# Designing a minibinder against an Acidobacteriaceae putative glutathione S-transferase-related transmembrane protein

Target sequence: MSTTQMQYAGAAAELAEEPLSIYISRTFRAPRQRVFEAWTRPEQMLKWRGPEGWEVLEAQSDSRPGGEHRVVVRGTPKPRSEADRPVEVTGASWGTYLDIEPYSLVRFTWRADWAPDEESVVTVRLSDSQDGGTLMDFTHDKFLTPQSAQGHNQGWSSAFNKLTKFLEG

Starting binder: SEEEEKEVAREIINMIMSGADLDDDDEVPVQLKNGKIVIVKMSDFLFTPKSSDDYKELFYAYNR

Co-folded model of the target and the binder:
């Protein structure tokens, strides 16, 4: 391995990025109630709450402040050796709801069984947009490392592609 | 060092499990706890899991 370069950062990292948090903004052509339900009803989480290419196997949610949530996903990560056979992997995430304001706010803690010492916080804010749509401001912060934030940025971004299809499809 | 290599492996696996799409051509900067940055060429990152549990136990993971 080499340590001769400064951080591997693209042009986006130069735009006043906070390295231990991520922010994603999306507009959906669905009312806030529909978007809020997608975040809080486990039968709907089954349809979108995992990265593209990963299957959501389980979703549980007691969607109230102090309630718990849990999602299990399954994927087949790219082999890292020519001799490797692909291996199916399951991962679980869980946490506790901190704040829920119907149709406008969902905030919860987040842990993953592949990195159990990192507890982070998700904040979803929903507001009206044009033509009856919804603006979602998504924040995930309190990561322990910048690469954890970067990895989750990619995972959530691809999951939101599935959320768009679920809501608009 | 061995500890640095384990820390790097843990962070790369965390990114993969989080949904990052890391191609063999990618070079990934990994910031260690001591602030040092290690650039990982993904074509050099070798990991041979036998099961899902191996991915989860990589926090103390092993060099190729």
């Amino acid at each position: 391995m080499s340590t001769t370069q400064m951080q591997y950062a693209g042009a986006a990292a130069e735009l006043a990025e906070e390295p231990l948090s991520i922010y994603i903004s999306r507009t959906f052509r669905a009312p806030r109630q529909r978007v809020f339900e997608a975040w809080t009803r486990p039968e709907q989480m089954l349809k979108w709450r995992g990265p593209e290419g990963w299957e959501v196997l389980e979703a549980q949610s007691d969607s109230r402040p102090g309630g718990e949530h849990r999602v299990v996903v399954r994927g087949t990560p790219k082999p890292r050796s020519e001799a490797d056979r692909p291996v199916e992997v399951t991962g679980a995430s869980w946490g506790t709801y901190l704040d829920i304001e119907p149709y406008s706010l969902v905030r919860f803690t987040w842990r993953a069984d592949w990195a159990p010492d990192e507890e982070s916080v998700v904040t979803v804010r929903l507001s009206d947009s044009q033509d009856g749509g919804t603006l979602m401001d998504f924040t995930h912060d309190k990561f322990l490392t910048p690469q954890s934030a970067q990895g989750h940025n990619q995972g959530w971004s691809s999951a939101f592609n599935k959320l768009t299809k679920f809501l608009e499809g | 060092s061995e500890e640095e290599e384990k820390e790097v492996a843990r962070e790369i696996i965390n990114m993969i499990m989080s949904g990052a799409d890391l191609d063999d051509d990618d070079e990934v900067p990994v910031q260690l706890k001591n602030g040092k940055i290690v650039i990982v060429k993904m074509s050099d990152f070798l990991f041979t899991p036998k099961s899902s549990d191996d991915y989860k136990e990589l926090f103390y993971a092993y060099n190729r």

All structures and binding outcomes here are computed, not measured, and may be mistaken.

## The first helix and its neighbours

Problem 1. What happens when the binder takes p.Ser18Leu in its first helix, p.Ile37Met in its second strand and p.Ser52Tyr in its second helix?

Solution. Predicted affinity falls sharply, and the variant cannot be placed reliably. Binder Ser18 lies against target Gly151 and His152, hydrogen bonding to the histidine, and leucine may not fit there. Tyrosine could also disturb binder Ser52's hydrogen bond to the target Thr90 backbone.

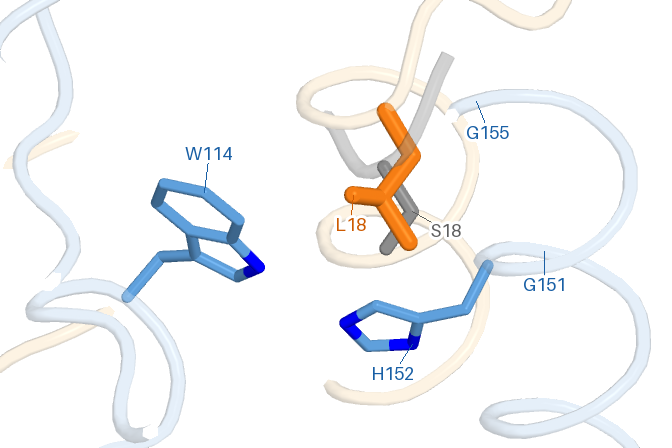
Binder p.Ser18Leu near target Gly151 and His152, with the old side chain gray, the new one orange and target residues blue. Throughout, dashed lines are the polar contacts of just the one model drawn; the text follows the consensus of the predictions, so the two can differ.

Problem 2. How does the starting binder fare with p.Met17Phe and p.Ser18Ala in the first helix, plus p.Thr48His in a loop?

Solution. Predicted affinity rises, making this the running best. Binder Phe17 keeps methionine's partners, target Trp54, Val89 and Trp114, a greasy patch that plausibly suits an aromatic ring. Binder Ala18 stays against target Gly151 and His152 without serine's hydrogen bond, while His48 gains one to target Asp84. The binder also shifts, so no single mutation earns the credit.

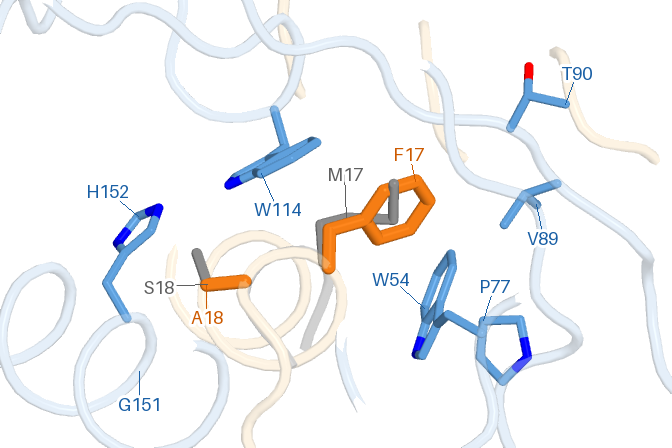
Binder p.Met17Phe and p.Ser18Ala near target Trp54, Val89, Trp114, Gly151 and His152.

Problem 3. What follows from p.Phe17His, first-strand p.Gln31Met and second-helix p.Tyr55Ser?

Solution. A steep fall in predicted affinity, with no dependable binding arrangement. Histidine brings polarity to the greasy patch, and serine probably cannot span target Pro77, Val87 and Val89 as binder Tyr55 does.

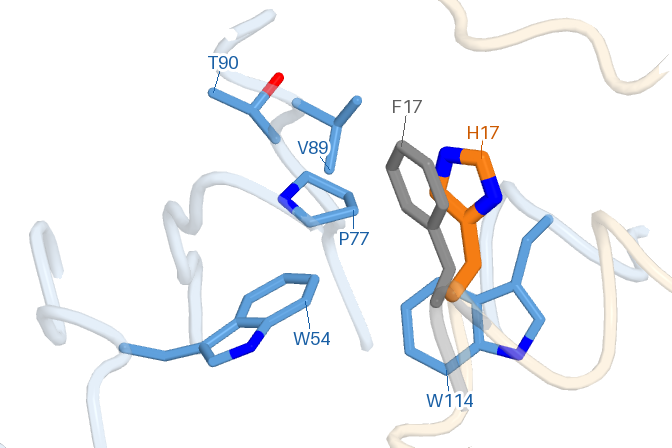
Binder p.Phe17His near target Trp54, Val89 and Trp114.

Problem 4. What about three aliphatic replacements, first-helix p.Asn14Ile, p.Tyr55Leu and p.Asn63Leu in the tail?

Solution. Predicted affinity falls a long way. Binder Ile14 touches target Trp114, Ala115 and Ser148 but cannot make asparagine's hydrogen bond to the Trp114 backbone. Binder Leu55 retains only target Val89, and Leu63 keeps target Pro116 but loses Asp117. As the binder moves, its Phe17 leaves target Trp54. These losses apparently outweigh new contacts with target Thr145 and Lys78.

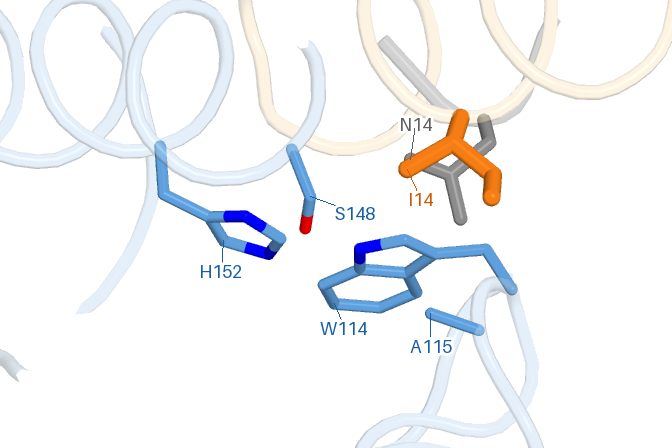
Binder p.Asn14Ile near target Trp114, Ala115 and Ser148.

Problem 5. What do p.Asn14Gln and second-helix p.Lys56Arg do together?

Solution. They raise predicted affinity and join the running best. Binder Gln14 preserves the hydrogen bond to the target Trp114 backbone and also rests against Trp114 and Ala115. Where binder Lys56 only grazes target Thr90, arginine forms a salt bridge with Asp113. Both keep their chemistry while reaching further, which may explain the gain.

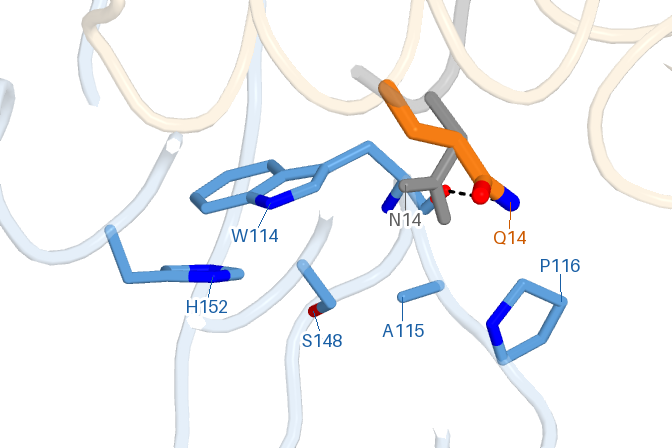
Binder p.Asn14Gln near target Trp114 and Ala115.

## The loops and the second helix

Problem 6. How does the binder respond to p.Ile37Asn with the loop mutations p.Met42Glu and p.Phe47Leu?

Solution. Its predicted affinity falls heavily, and its placement becomes uncertain. Binder Ile37 and Phe47 only brush the target, and Met42 bonds to target Arg80 through its backbone, so the contacts explain little. These side chains may support the binder's own fold.

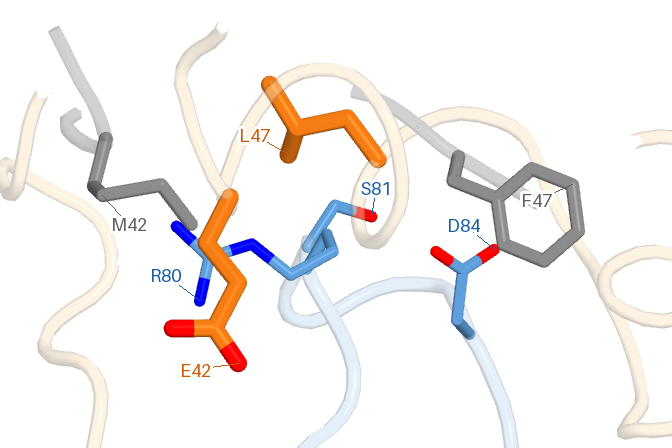
Binder p.Phe47Leu and p.Met42Glu, overlaid on the earlier pose, near target Arg80 and Asp84.

Problem 7. And if the mutations are p.Ile37Ala, p.Met42Val and p.Ser52Asn?

Solution. Predicted affinity falls, though less drastically. Binder Ala37 touches target Leu15 and Asn52 settles against target Val89, but Val42 loses the backbone hydrogen bond to target Arg80. Binder Ile16 and Pro49 also leave target Pro77 and Val87, suggesting a looser hold on this side.

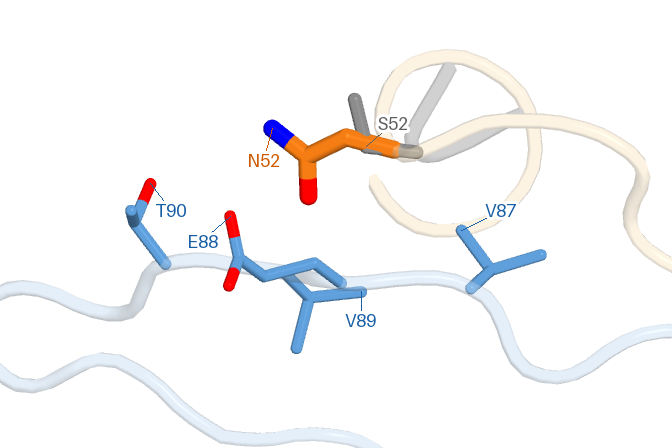
Binder p.Ser52Asn near target Val87, Glu88, Val89 and Thr90.

Problem 8. What comes of p.Pro49Arg in a loop, with p.Tyr55Phe and p.Tyr60Asn in the second helix?

Solution. The round brings a large fall in predicted affinity and no trustworthy complex. Binder Pro49 lies on target Val87 and Tyr60 on target Pro116, nonpolar contacts that polar replacements may serve poorly. With those changes alongside, Tyr55's hydroxyl cannot be judged.

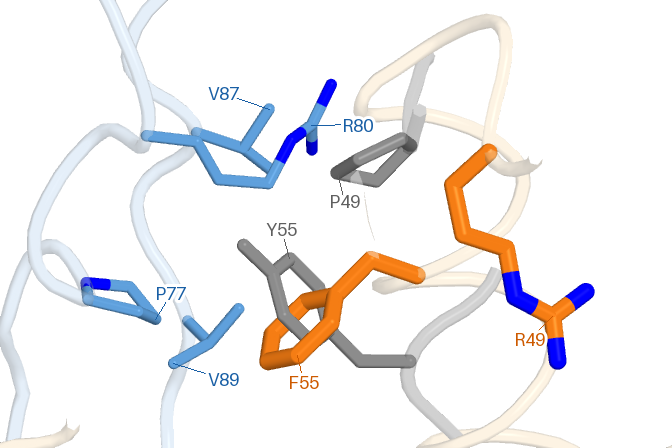
Binder p.Tyr55Phe and p.Pro49Arg near target Pro77, Arg80, Val87 and Val89.

## Polar and nonpolar contacts across the face

Problem 9. Where do p.Gln14Gly, p.Gln31Glu and p.His48Asn take the design?

Solution. Predicted affinity falls far, leaving the binder without a clear position. Glycine removes the side chain that bonds to target Trp114 and tends to weaken helices. Binder Glu31 would put charge beside target Pro146, and Asn48 might not reach target Asp84.

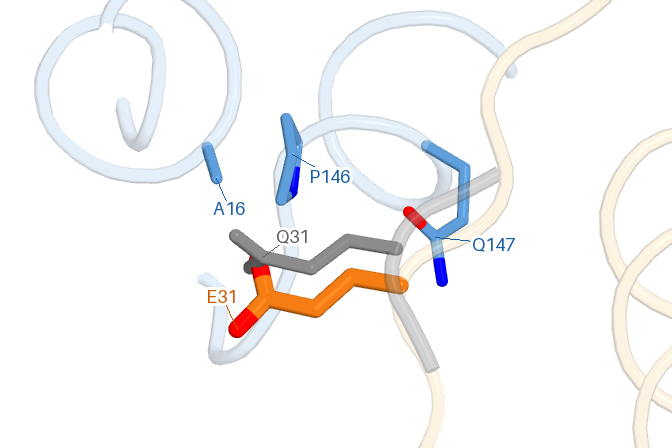
Binder p.Gln31Glu near target Pro146 and Gln147.

Problem 10. What is the effect of first-helix p.Glu4Lys and p.Met15Leu with second-helix p.Phe59Tyr?

Solution. There is a sharp fall in predicted affinity, and the docking is unreliable. Binder Glu4 has no lasting target contact. Flexible binder Met15 lies along target Gln147, Gln150 and Gly151, where branched leucine may fit badly. Binder Phe59 meets target Trp114, perhaps without room for a hydroxyl.

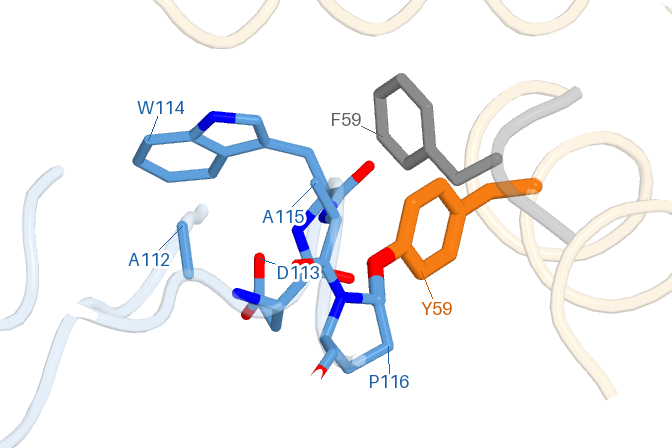
Binder p.Phe59Tyr near target Asp113, Trp114 and Ala115.

Problem 11. How do first-helix p.Glu11Tyr, p.Pro49Phe and p.Tyr55Arg fare?

Solution. Predicted affinity falls markedly, and no convincing complex emerges. Binder Glu11's hydrogen bond to target Gln147 is at risk, the loop loses a stiffening proline, and arginine brings charge to target Pro77, Val87 and Val89. Any of these could contribute.

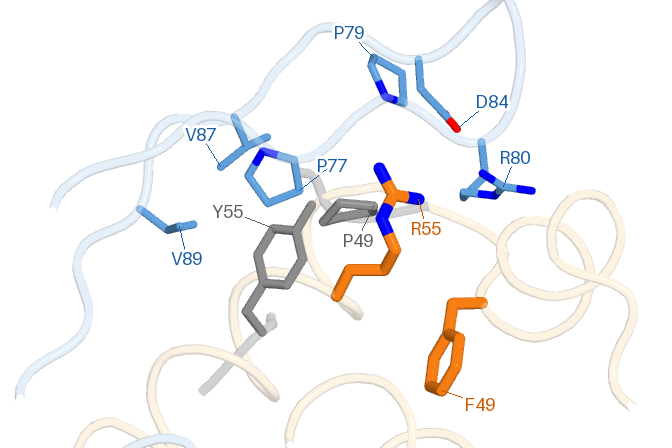
Binder p.Tyr55Arg and p.Pro49Phe, overlaid on the earlier pose, near target Pro77, Val87 and Val89.

Problem 12. What if the round combines p.Phe17Leu, p.Ala18Met and p.Tyr55Lys?

Solution. With these, predicted affinity falls steeply and the binding mode is unresolved. The binder gives up aromatic rings on either side of target Val89, while methionine probably crowds target Gly151 and His152.

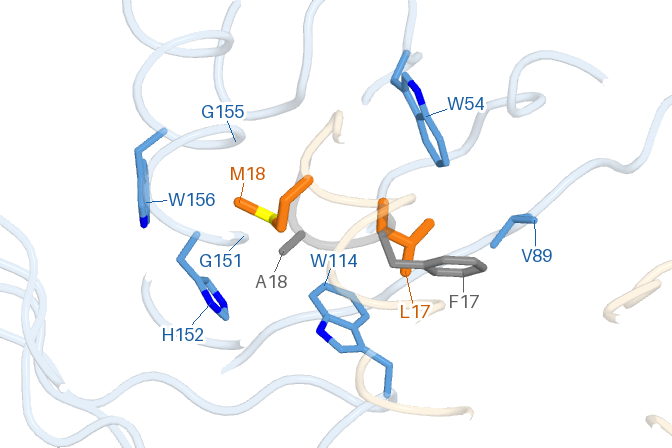
Binder p.Ala18Met and p.Phe17Leu near target Trp54, Val89, Trp114, Gly151 and His152.

## The rim and its adjoining helices

Problem 13. What results from first-helix p.Ile16His, first-strand p.Pro29Ser and p.Met42Trp?

Solution. Predicted affinity falls greatly, with no secure placement. Binder Ile16 offers target Pro77 a nonpolar surface that histidine may not match. Binder Pro29 scarcely reaches the target and Met42 bonds through its backbone, so the contacts say little about those two.

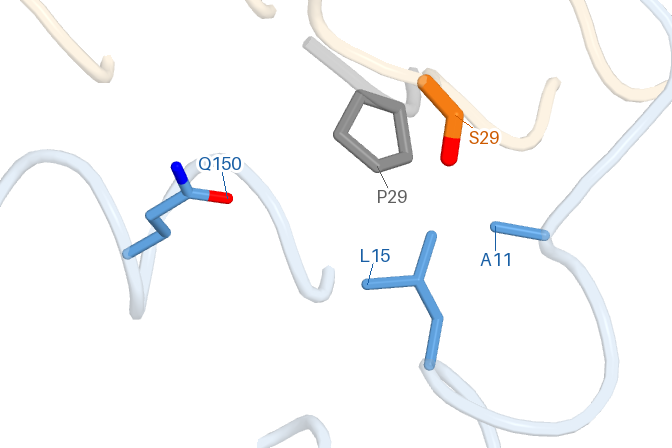
Binder p.Pro29Ser, overlaid on the earlier pose, near target Ala11, Leu15 and Gln150.

Problem 14. What happens with p.Glu11Ser, p.Asp21Gln in a loop, and p.Ser52Glu?

Solution. Predicted affinity rises, and all three enter the running best. Binder Ser11 still hydrogen bonds to target Gln147, and Gln21 keeps the backbone bond to target Gln154. Binder Ser52 only skims the target strand, whereas glutamate lies against its Val89 and hydrogen bonds to Thr90's backbone and side chain. That reach is a plausible, though unisolated, source of the gain.

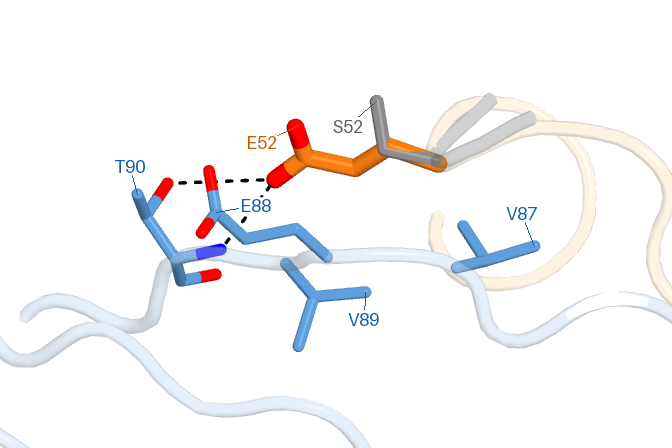
Binder p.Ser52Glu near target Val89 and Thr90.

Problem 15. How does the first helix take p.Glu5Trp, p.Met15Arg and p.Ala18Asn?

Solution. Predicted affinity falls sharply, and the modelled complex is doubtful. Binder Glu5 has no stable partner on the target. Arginine at binder position 15 and asparagine at 18 both face target Gly151, where charge or extra bulk may prevent a close approach.

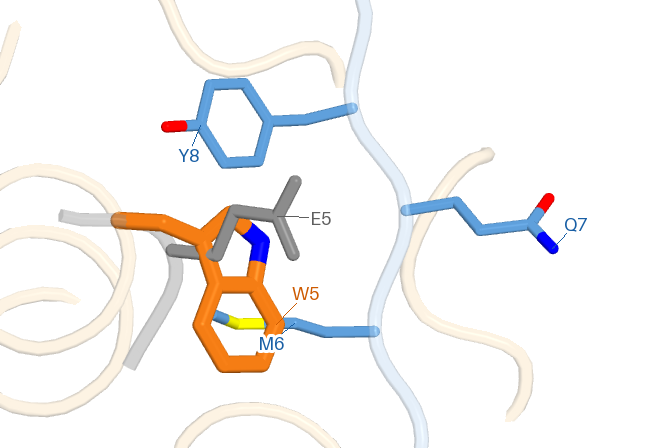
Binder p.Glu5Trp, overlaid on the earlier pose, near target Met6, Gln7 and Tyr8.

Problem 16. What do first-helix p.Val8Ser, p.Ile37Lys and p.Phe47Thr do?

Solution. They bring a large fall in predicted affinity, without a credible binding position. The original side chains touch the target lightly at most, so contacts do not account for it. All three mutations swap hydrophobic for polar, which could loosen the binder's core.

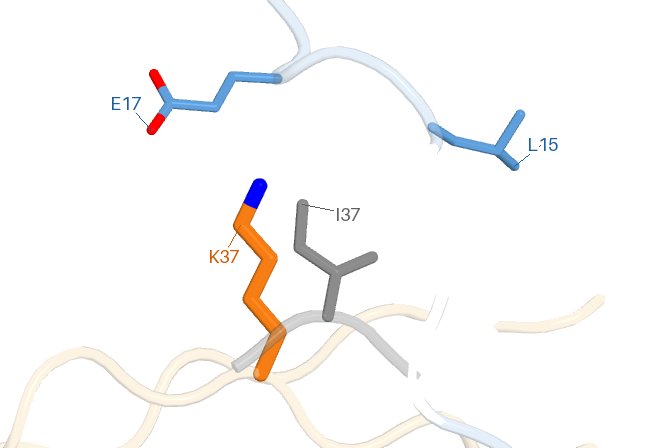
Binder p.Ile37Lys, overlaid on the earlier pose, near target Leu15 and Glu17.

Problem 17. What about p.Ala18Thr with second-helix p.Asp54Thr and p.Leu58Tyr?

Solution. Predicted affinity falls a long way, and the binder finds no definite seat. Binder Asp54 and Leu58 make no sustained target contact, though replacing them could disturb their helix. Even threonine may be too wide against target Gly151 and His152.

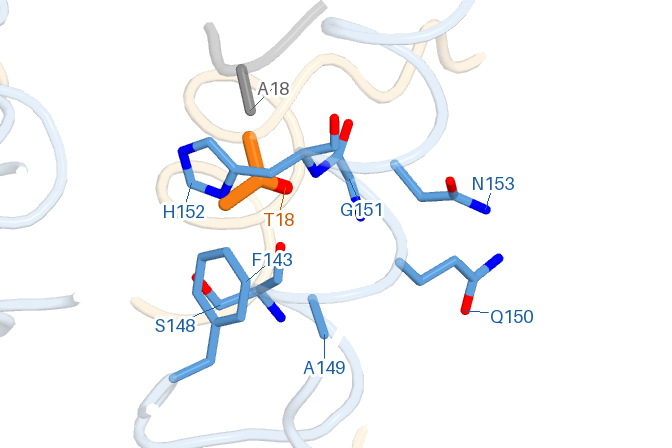
Binder p.Ala18Thr, overlaid on the earlier pose, near target Gly151 and His152.

Problem 18. How do p.Gln14Trp, p.Gln21His and p.Phe59Tyr work together?

Solution. Again predicted affinity falls heavily, with the arrangement uncertain. Binder positions 14 and 59 both meet target Trp114, so enlarging them together may crowd it and cost glutamine's hydrogen bond. Binder Gln21 bonds through its backbone, which leaves histidine's role unclear.

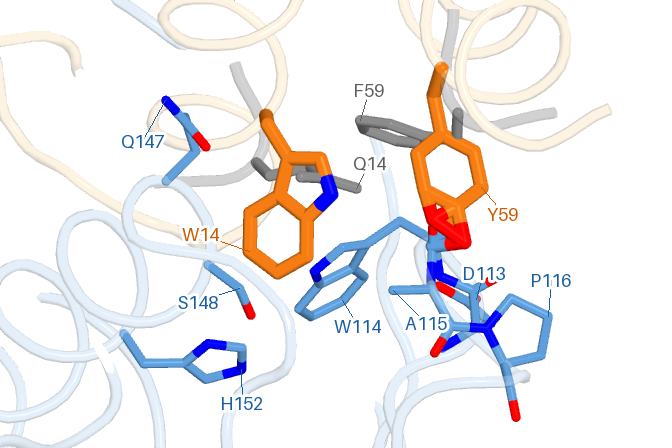
Binder p.Gln14Trp and p.Phe59Tyr near target Trp114, Ala115 and Ser148.

## What the target wants

The best design comes from round 14 and carries the mutations of rounds 2, 5 and 14. Its predicted affinity is far above the starting binder's, and its interface is modelled with confidence.

Final binder: SEEEEKEVARSIIQMIFAGAQLDDDDEVPVQLKNGKIVIVKMSDFLFHPKSEDDYRELFYAYNR

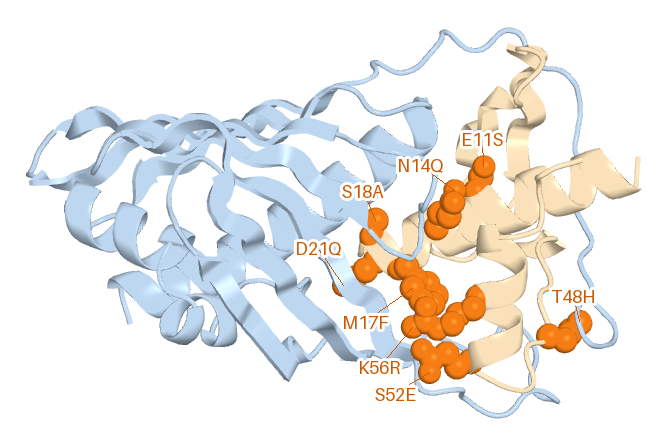
The final complex, with the target pale blue, the binder pale orange and side chains that differ from the start as orange spheres.

The predictions favor an aromatic centre: binder Phe17 against target Trp54, Val89 and Trp114, Tyr55 across target Pro77, Val87 and Val89, and Phe59 on target Trp114. Against target Gly151 they favor a very small residue at binder position 18, with flexible Met15 beside it.

Around this centre they favor polar side chains that reach a partner. Binder Gln14 meets the target Trp114 backbone, Ser11 target Gln147, His48 target Asp84, Glu52 target Thr90, and Arg56 target Asp113.

They disfavor anything larger than serine at binder position 18, replacing Tyr55, losing the amide at 14, and making the hydrophobic residues at 37 and 47 polar. Because every round changes several residues, each preference is an inference from combinations.